Side-chain replacements in a minibinder for an RNA polymerase sigma factor

The target, an RNA polymerase sigma factor from an Oscillospiraceae bacterium: MVNNENLKHLIFRIQENDRQALSELYSEMKTSVYSLALVYTKSDFDAEDIMQNTFLRVWSAAPSFSGKNAKSWIMMIARNMSLDWIRSSKKRTDLDENIPSEDCFEKITASETVKALFKHLKEEEREIVLMYSQGFTHAEIAEITGRPRPTVIWKYNNALKKLKKISGGDNVD

The starting binder, 66 residues long: MRRLRREIMALGFAMDLLKLIAEILSSGGGSEKVKREYEKAKKELEKYEREYERLARELEEEEEEE

Here is the predicted structure of the unmutated complex.
Amino acid sequence: MVNNENLKHLIFRIQENDRQALSELYSEMKTSVYSLALVYTKSDFDAEDIMQNTFLRVWSAAPSFSGKNAKSWIMMIARNMSLDWIRSSKKRTDLDENIPSEDCFEKITASETVKALFKHLKEEEREIVLMYSQGFTHAEIAEITGRPRPTVIWKYNNALKKLKKISGGDNVD
Amino acid sequence: MRRLRREIMALGFAMDLLKLIAEILSSGGGSEKVKREYEKAKKELEKYEREYERLARELEEEEEEE
């Protein structure tokens, strides 16, 4: 894929301590990384923090990049940092949450359609739908999330069913 | 500039999802509302991008004058 090849070359330049390559990589990936962090944190401030720390980690971890699928590699870093944030947040609460509390996506986007969809999606479904919307293949999403490809497809199809239900709510059969 | 950058990224987040949703709904009702939401977000994004570029240029000109 053309974008993966460009990102790969940027990471190789980063291995050579080229700071401009990091800036270019940031420009190409910032929205994708921010958006994934936003899905997890539900906080524009924390998502931006995770995004910035993701690119710092990309800089330091560039020597370990295998040369394969640059987009997925960057997103795995972003996802891992988001999960670490979640774990730190949960250690600060003593609450037993059997059902997730009210989502705060209403503060994150003005889009009524996106808010309505995400209210009905589980966390796993949100990240999968988001990454599909950004052009990732189900194989790439499986790699990023560590899930089997059939599981990713199944969860995506479940999310699509919920989307069609919500959008057809005025026209429910 | 940081607030403006966050606004741009938040609009990108919404636009990516709205584009996918419109594609999924193209075989049914509702896609016109979603397309209108997308176009509104796109216009806001273009506005904020122009503002960001203007501010960035002004900062560069100030550095050159120093």

The site is mostly helical. The binder's first helix runs from the target's acidic Asp44 and Glu48, across a hydrophobic surface around Val114, Phe118 and Leu130, to Leu163 and Ser167. Its second helix approaches target Ser111 and Thr113. All structures and outcomes here are computed predictions, not assay results.

Each candidate modifies the incumbent, the best design so far, and its replacements are discarded unless stated otherwise. Replaced residues belong to the binder, on its first helix unless noted; the residues they touch belong to the target.

Problem 1. Arg6 forms salt bridges with Asp44 and Glu48, Met9 touches Lys30, Tyr34 and Met51, and Phe13 nestles among residues including Val114 and Phe118. What verdict would you give Arg6Asn+Met9Tyr+Phe13Tyr?

Solution. Unfavourable; predicted binding falls sharply. The position 6 salt bridges vanish, Tyr9 misses Met51, and Tyr13 leaves Val114 and Phe118. Added hydroxyls may suit these greasy surfaces poorly.

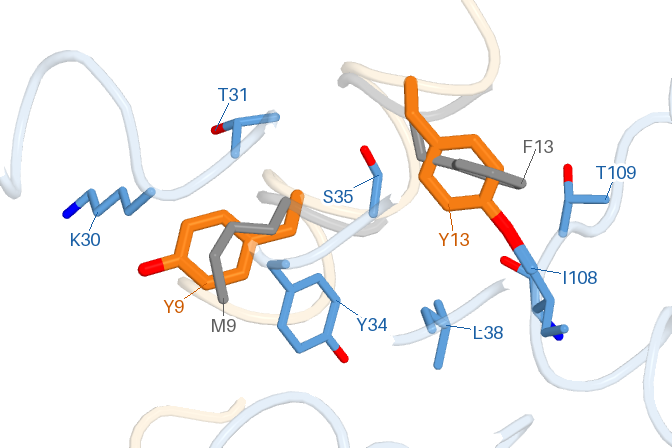
Phe13Tyr and Met9Tyr near target Tyr34 and Leu38, with old side chains gray, new ones orange and target residues blue. The close-ups each come from a single predicted structure, whose polar contacts are dashed; the text counts only contacts that most of the models share.

Problem 2. Arg6 pairs with the acidic patch, Leu17 contacts Val114, Phe118, Val129 and Leu130, and Ile21 meets Thr113, Leu117 and Leu163. Does Arg6Glu+Leu17Met+Ile21Leu make the modelled association less stable?

Solution. Yes, far less stable in the prediction, with no reliable binding arrangement. Charge repulsion at Glu6 is plausible, though not isolated.

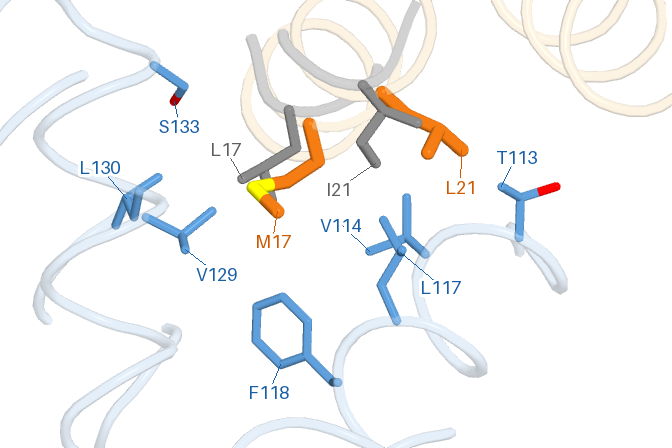
Leu17Met and Ile21Leu near target Val114, Leu117 and Phe118.

Problem 3. Ala14 grazes Thr109, Ser111 and Val114, while Leu17 occupies the hydrophobic centre. Would one expect Ala14Asn+Leu17Ile to bind less well than the incumbent?

Solution. Yes, much weaker binding is predicted. Asn14 hydrogen-bonds to the Ser111 backbone, but Ile17 misses Val129 and binder Arg6 loses its Asp44 bridge. A larger residue at 14 may unsettle the helix.

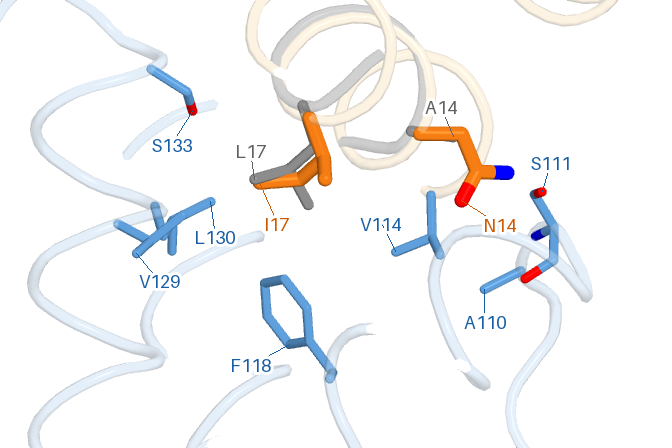
Leu17Ile and Ala14Asn near target Ser111, Val114 and Val129.

Problem 4. Leu17 reaches Val129, and Leu20 rests against Tyr132 and Ser133. How would you judge Leu17Ile+Leu20Phe?

Solution. Unfavourable; computed binding goes down. Ile17 again misses Val129, although Phe20 adds contacts with Val129 and Tyr156. The contacts do not clearly explain the decline.

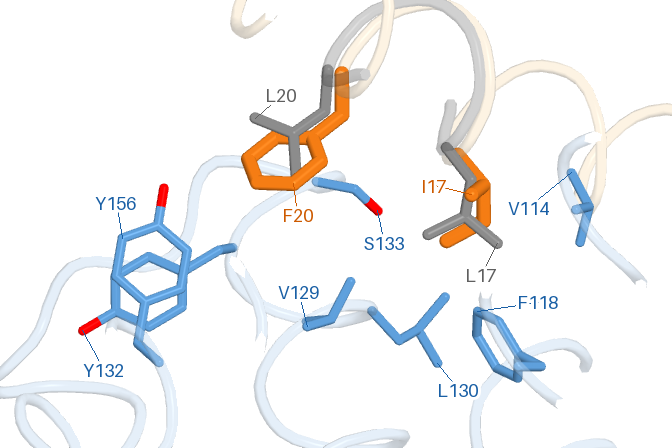
Leu17Ile and Leu20Phe near target Val129, Tyr132 and Tyr156.

Problem 5. Arg2 brushes Glu48 and Gln52, and Met9 lies against Lys30, Tyr34 and Met51. Does Arg2Glu+Met9Tyr destabilize the predicted association?

Solution. Yes, the modelled association is less stable. Tyr9 keeps those neighbours and hydrogen-bonds to Tyr26, while Glu2 makes no lasting contact. Either negative charge near Glu48 or the ring's bulk could be responsible.

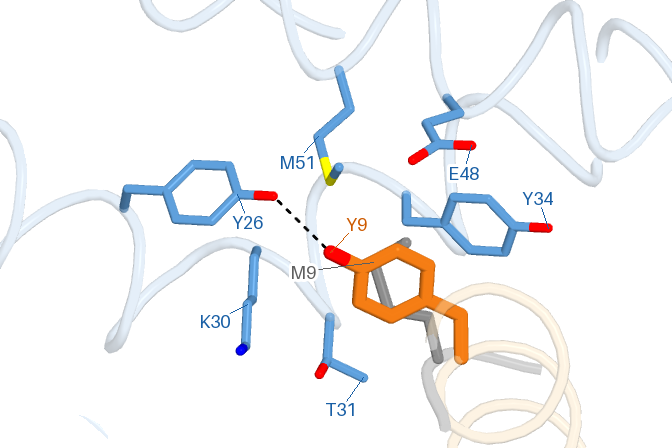
Met9Tyr near target Tyr26, Lys30, Tyr34 and Met51.

Problem 6. Arg2 skims Glu48, while Arg6 bridges to Asp44 and Glu48. Would you expect Arg2Lys+Arg6Gln to bind less well?

Solution. No, comparable binding is expected, and the incumbent stays. Gln6 touches Asp44 and hydrogen-bonds to Glu48, suggesting that a neutral donor can stand in for these salt bridges.

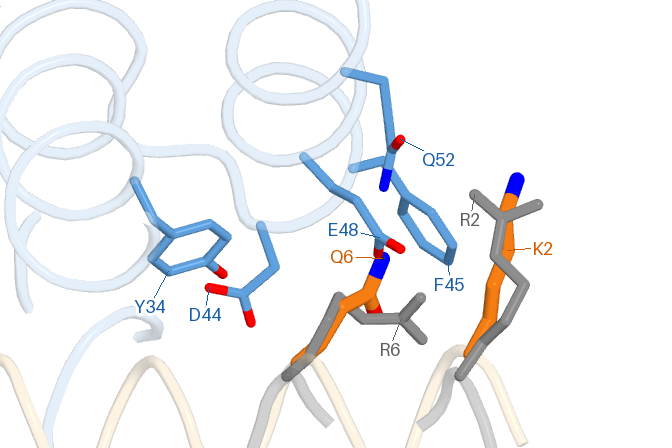
Arg6Gln and Arg2Lys near target Asp44, Glu48 and Gln52.

Problem 7. Phe13 and Leu18 both contact Val114, and second-helix Glu37 hydrogen-bonds to Ser111 and Thr113. What is your verdict on Phe13Tyr+Leu18Tyr+Glu37Pro?

Solution. Unfavourable; predicted binding drops steeply, and the binder cannot be placed with confidence. The tyrosines may crowd the interface, and proline may disrupt its helix.

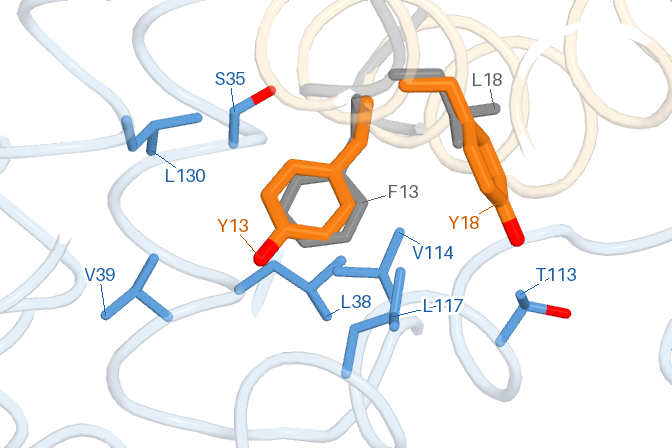
Phe13Tyr and Leu18Tyr near target Leu38, Thr113 and Val114.

Problem 8. Arg6 engages the acidic patch, Asp16 grazes Thr31, Ser133 and Gln134, and Leu17 sits against Phe118 and Leu130. Does Arg6Lys+Asp16His+Leu17Phe make the modelled complex less stable?

Solution. Yes, computed stability is far lower, with no dependable geometry. Since lysine preserves the charge, overfilling at 17 is a reasonable suspect, though His16 may contribute.

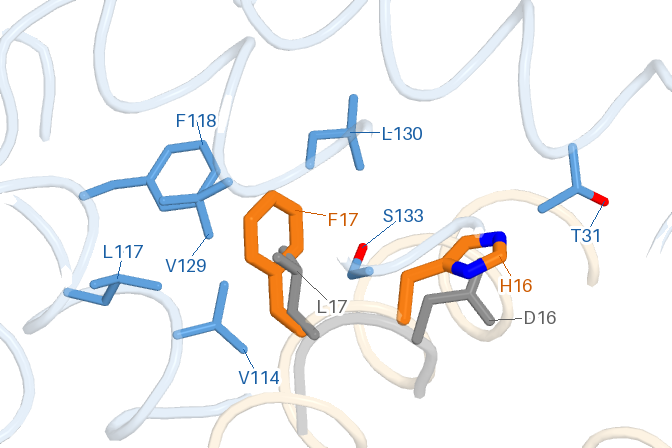
Leu17Phe and Asp16His near target Phe118, Leu130 and Ser133.

Problem 9. Met9 touches Tyr34, Phe13 contacts Leu38, Phe118 and Leu130, and Leu18 covers Thr113 and Val114. Is weaker binding predicted for Met9Phe+Phe13Arg+Leu18Met?

Solution. Yes, far weaker binding is predicted, and no convincing complex emerges. Burying arginine's charge among hydrophobic residues is probably costly.

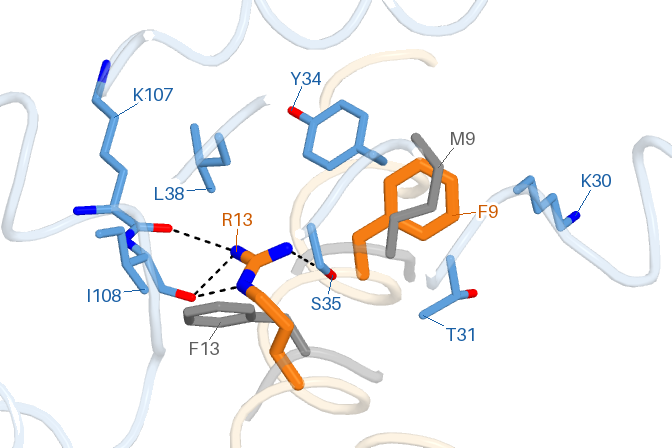
Phe13Arg and Met9Phe near target Tyr34, Ser35 and Leu38.

Problem 10. Met9 meets Met51, Ile21 contacts Thr113, Leu117 and Leu163, and second-helix Glu37 bonds to Ser111 and Thr113. What verdict fits Met9Tyr+Ile21Thr+Glu37Val?

Solution. Unfavourable; modelled binding falls greatly. Tyr9 bonds to Tyr26 and Val37 reaches Ser167, but Thr21 only skims the target, and binder Ile24 loses Leu163. Thinner hydrophobic packing likely outweighs the additions.

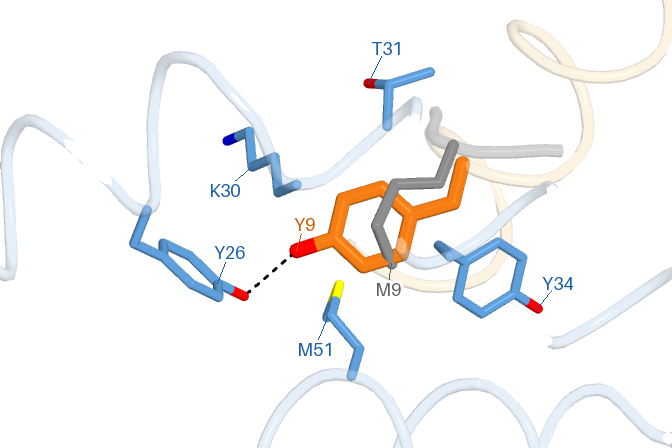
Met9Tyr beside target Tyr26, Tyr34 and Met51.

Problem 11. Arg6 pairs with Asp44 and Glu48, Leu20 touches Tyr132 and Ser133, and Leu25 meets Ser167. Does Arg6Met+Leu20Glu+Leu25Met loosen the computed association?

Solution. Yes, predicted stability is much lower. Glu20 hydrogen-bonds to Tyr156, but Met6 cannot form salt bridges, the binder shifts, and its Ile21 leaves Thr113 and Leu163. Swapping polar and nonpolar character at 6 and 20 may displace the helix.

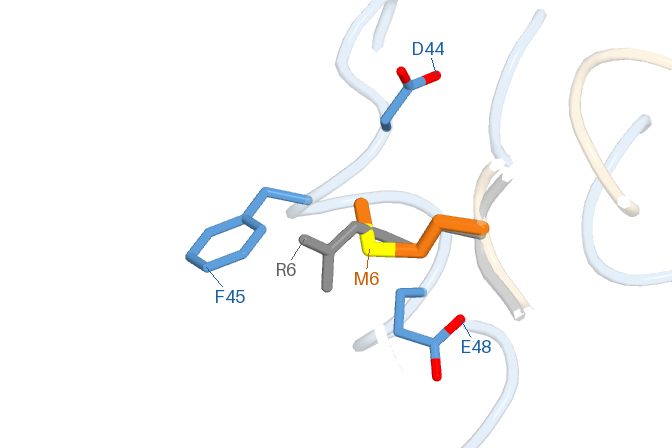
Arg6Met near target Asp44, Phe45 and Glu48.

Problem 12. Arg5 forms a salt bridge with Glu48, Met9 contacts Lys30, Tyr34 and Met51, and Ala14 brushes Ser111 and Val114. Is Arg5Lys+Met9Leu+Ala14Leu expected to bind less well than the incumbent?

Solution. Yes, much weaker binding is expected. Leu9 keeps methionine's partners, but Lys5 disengages. Leu14 presses on Ser111 and Val114, while binder Phe13 loses Phe118 and binder Leu17 loses Val129. Bulk at 14 may prop the interface open.

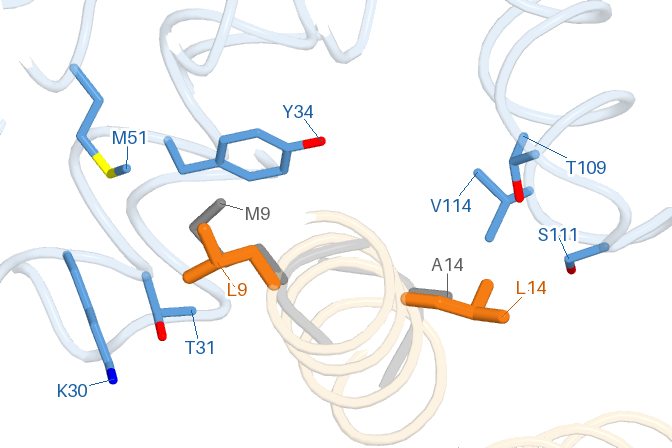
Met9Leu and Ala14Leu near target Tyr34, Ser111 and Val114.

Problem 13. Arg2 grazes Glu48, while Phe13 and Leu18 share Val114 in the hydrophobic centre. How would you rate Arg2Lys+Phe13Tyr+Leu18Arg?

Solution. Unfavourable; computed binding plunges, leaving no trustworthy placement. Arg2Lys is tolerated in candidate 6, so added polarity at 13 or 18 is the likelier cause.

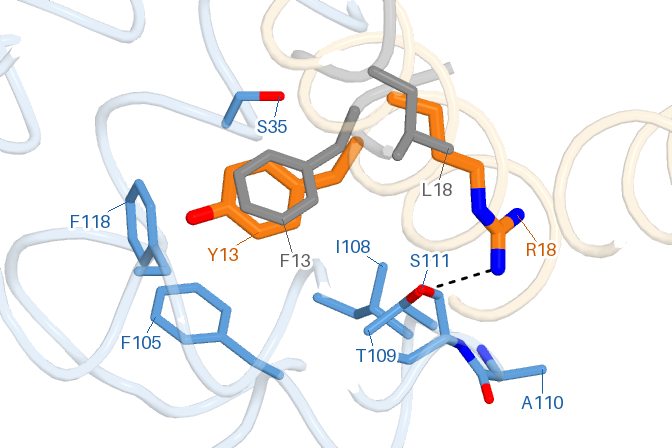
Phe13Tyr and Leu18Arg near target Ile108, Ser111 and Phe118.

Problem 14. Arg5 bridges to Glu48, Asp16 lightly touches Ser133, and Ile21 contacts Thr113, Leu117 and Leu163. Does Arg5Gln+Asp16Thr+Ile21Val make the predicted association less stable?

Solution. Yes, the modelled complex is far less stable. Gln5 disengages, Val21 retains only Thr113, and binder Leu17 trades Phe118 and Val129 for Leu117. New packing, including Thr16 against Ser133, apparently cannot compensate.

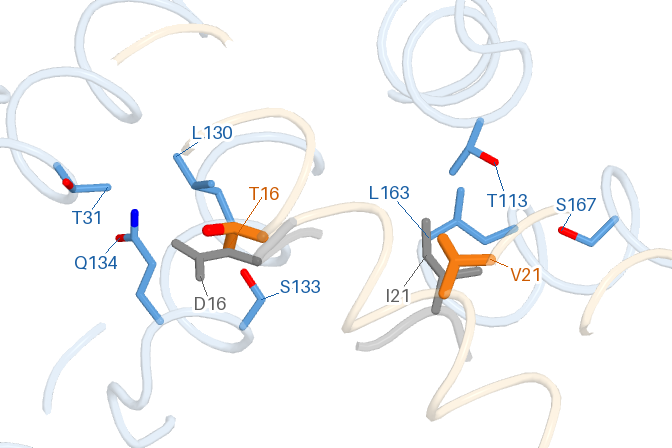
Ile21Val and Asp16Thr near target Thr113, Ser133 and Leu163.

Problem 15. Gly12 just reaches Thr31, Leu18 covers Thr113 and Val114, and Ile24 rests on Leu160 and Leu163. Is poorer binding expected from Gly12Glu+Leu18Lys+Ile24His?

Solution. Yes, far poorer binding is predicted, and the docking is uncertain. Polar groups at 18 and 24 probably spoil hydrophobic contacts, and Glu12 may lack room.

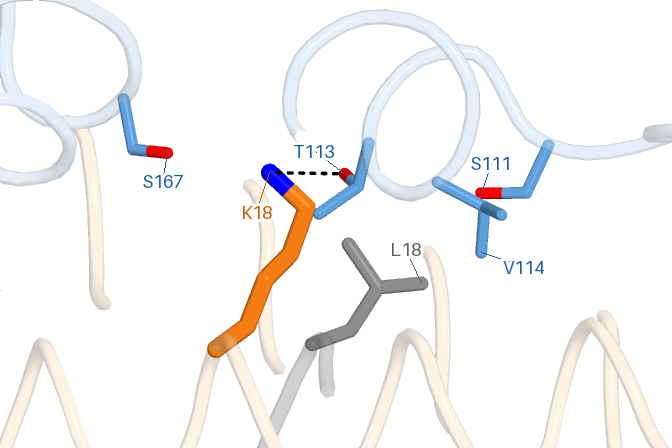
Leu18Lys near target Ser111, Thr113 and Val114.

Problem 16. Leu25 touches Ser167, and second-helix Glu37 hydrogen-bonds to Ser111 and Thr113. What verdict would you give Leu25Tyr+Glu37Ala?

Solution. Favourable; predicted binding goes up, and this becomes the incumbent. Tyr25 lies against Leu163 and Ser167 and hydrogen-bonds to the Leu163 backbone. Ala37 meets Ser167, and binder Lys33 bonds to the Gly168 backbone. Tyrosine may anchor this end while small alanine lets the second helix settle, but neither is tested alone.

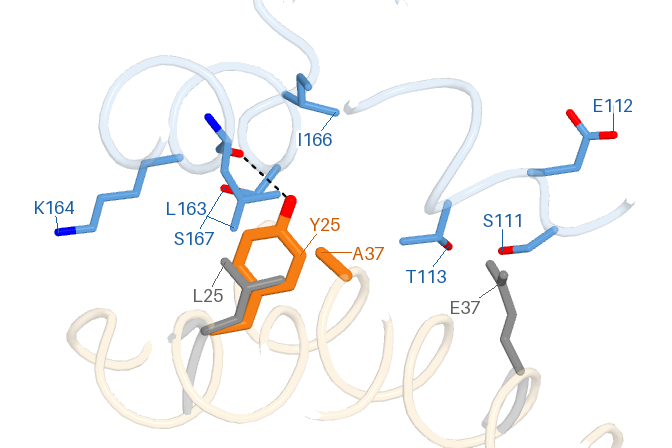
Leu25Tyr and Glu37Ala near target Thr113, Leu163 and Ser167.

Problem 17. Met9 contacts Lys30, Tyr34 and Met51, Ala10 brushes Tyr34, and second-helix Glu62 has no lasting target partner. Does Met9Leu+Ala10Ser+Glu62Leu destabilize the modelled association?

Solution. No, the computed association becomes more stable, and all three replacements are carried forward. Leu9 adds Thr31, Ser10 hydrogen-bonds to Tyr34, and Leu62 remains unengaged. A closer fit around Tyr34 may explain the gain, which also suggests that candidate 12 suffers from its replacements at 5 or 14.

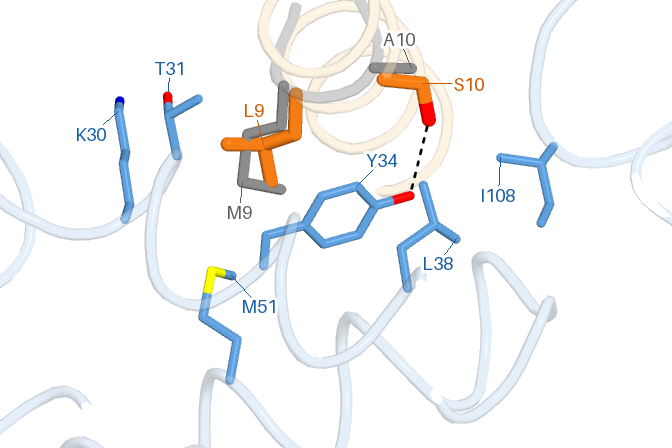
Met9Leu and Ala10Ser near target Thr31, Tyr34 and Met51.

Problem 18. Leu17 contacts Val114, Phe118, Val129 and Leu130, while second-helix Tyr48 rests on Ser111 and bonds to its backbone. Would you expect Leu17Ile+Tyr48Ile to bind less well?

Solution. No, similar binding is expected, so the incumbent stays. Ile17 misses Val129 and Ile48 loses the hydrogen bond, while binder Glu44 gains packing against Thr113. Isoleucine seems tolerable at 17, pointing towards its companion replacements in candidates 3 and 4, although the incumbent has since changed.

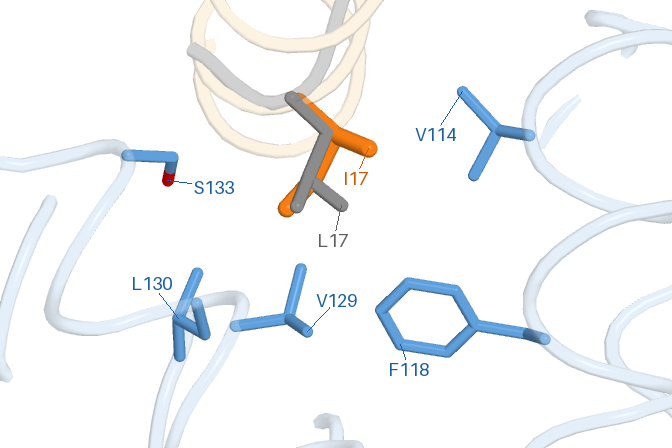
Leu17Ile near target Val114, Phe118, Val129 and Leu130.

Problem 19. Asp16 now lies against Gln134, and second-helix Glu46 makes no persistent target contact. What is your verdict on Asp16Pro+Glu46Asp?

Solution. Neutral; predicted binding is about flat, and the incumbent remains. Pro16 meets Ser133, the binder's Gly12 backbone bonds to Gln134, and its Ser10 switches from Tyr34 to the Ile108 backbone. These adjustments may offset proline's usual cost within a helix.

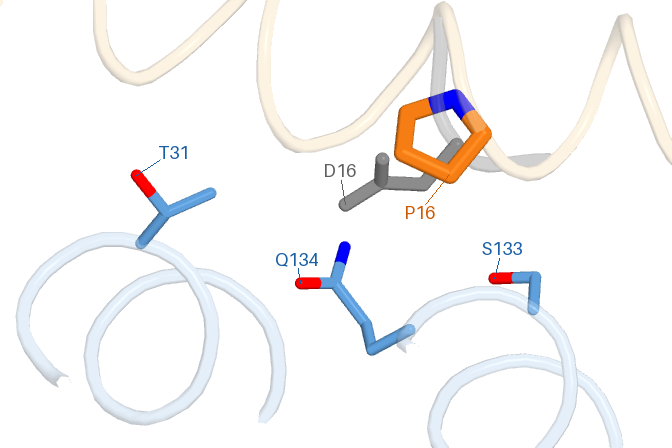
Asp16Pro near target Thr31, Ser133 and Gln134.

The best design overall is candidate 17, carrying Met9Leu+Ala10Ser+Leu25Tyr+Glu37Ala+Glu62Leu. It is predicted to bind better than the start, with a confidently modelled interface.

Its sequence: MRRLRREILSLGFAMDLLKLIAEIYSSGGGSEKVKRAYEKAKKELEKYEREYERLARELEELEEEE

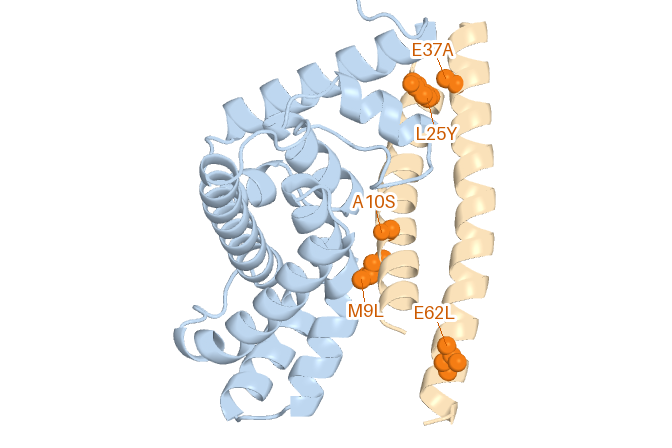
The final complex, with the target pale blue, the binder pale orange and side chains that differ from the start as orange spheres.

The predictions favour a binder whose first helix presents a hydrophobic stripe of Leu9, Phe13, Leu17, Leu18, Leu20, Ile21 and Ile24. Polar contacts flank it: arginine or glutamine at 6 faces the target's acidic patch, Ser10 bonds to target Tyr34, and Tyr25 bonds to the backbone of target Leu163. On the second helix, a small Ala37 sits against target Ser167, while Lys33, Glu44 and Tyr48 supply further hydrogen bonds.

Because replacements always come in groups, the cautions are inferences. The predictions favour keeping Arg5, a small residue at 14, aliphatic side chains at 9, 17 and 20, and a full-sized isoleucine at 21. They disfavour acids facing target Asp44 and Glu48, hydroxyls or charges at 13 and 18, and new hydrogen bonds gained at the expense of central hydrophobic packing.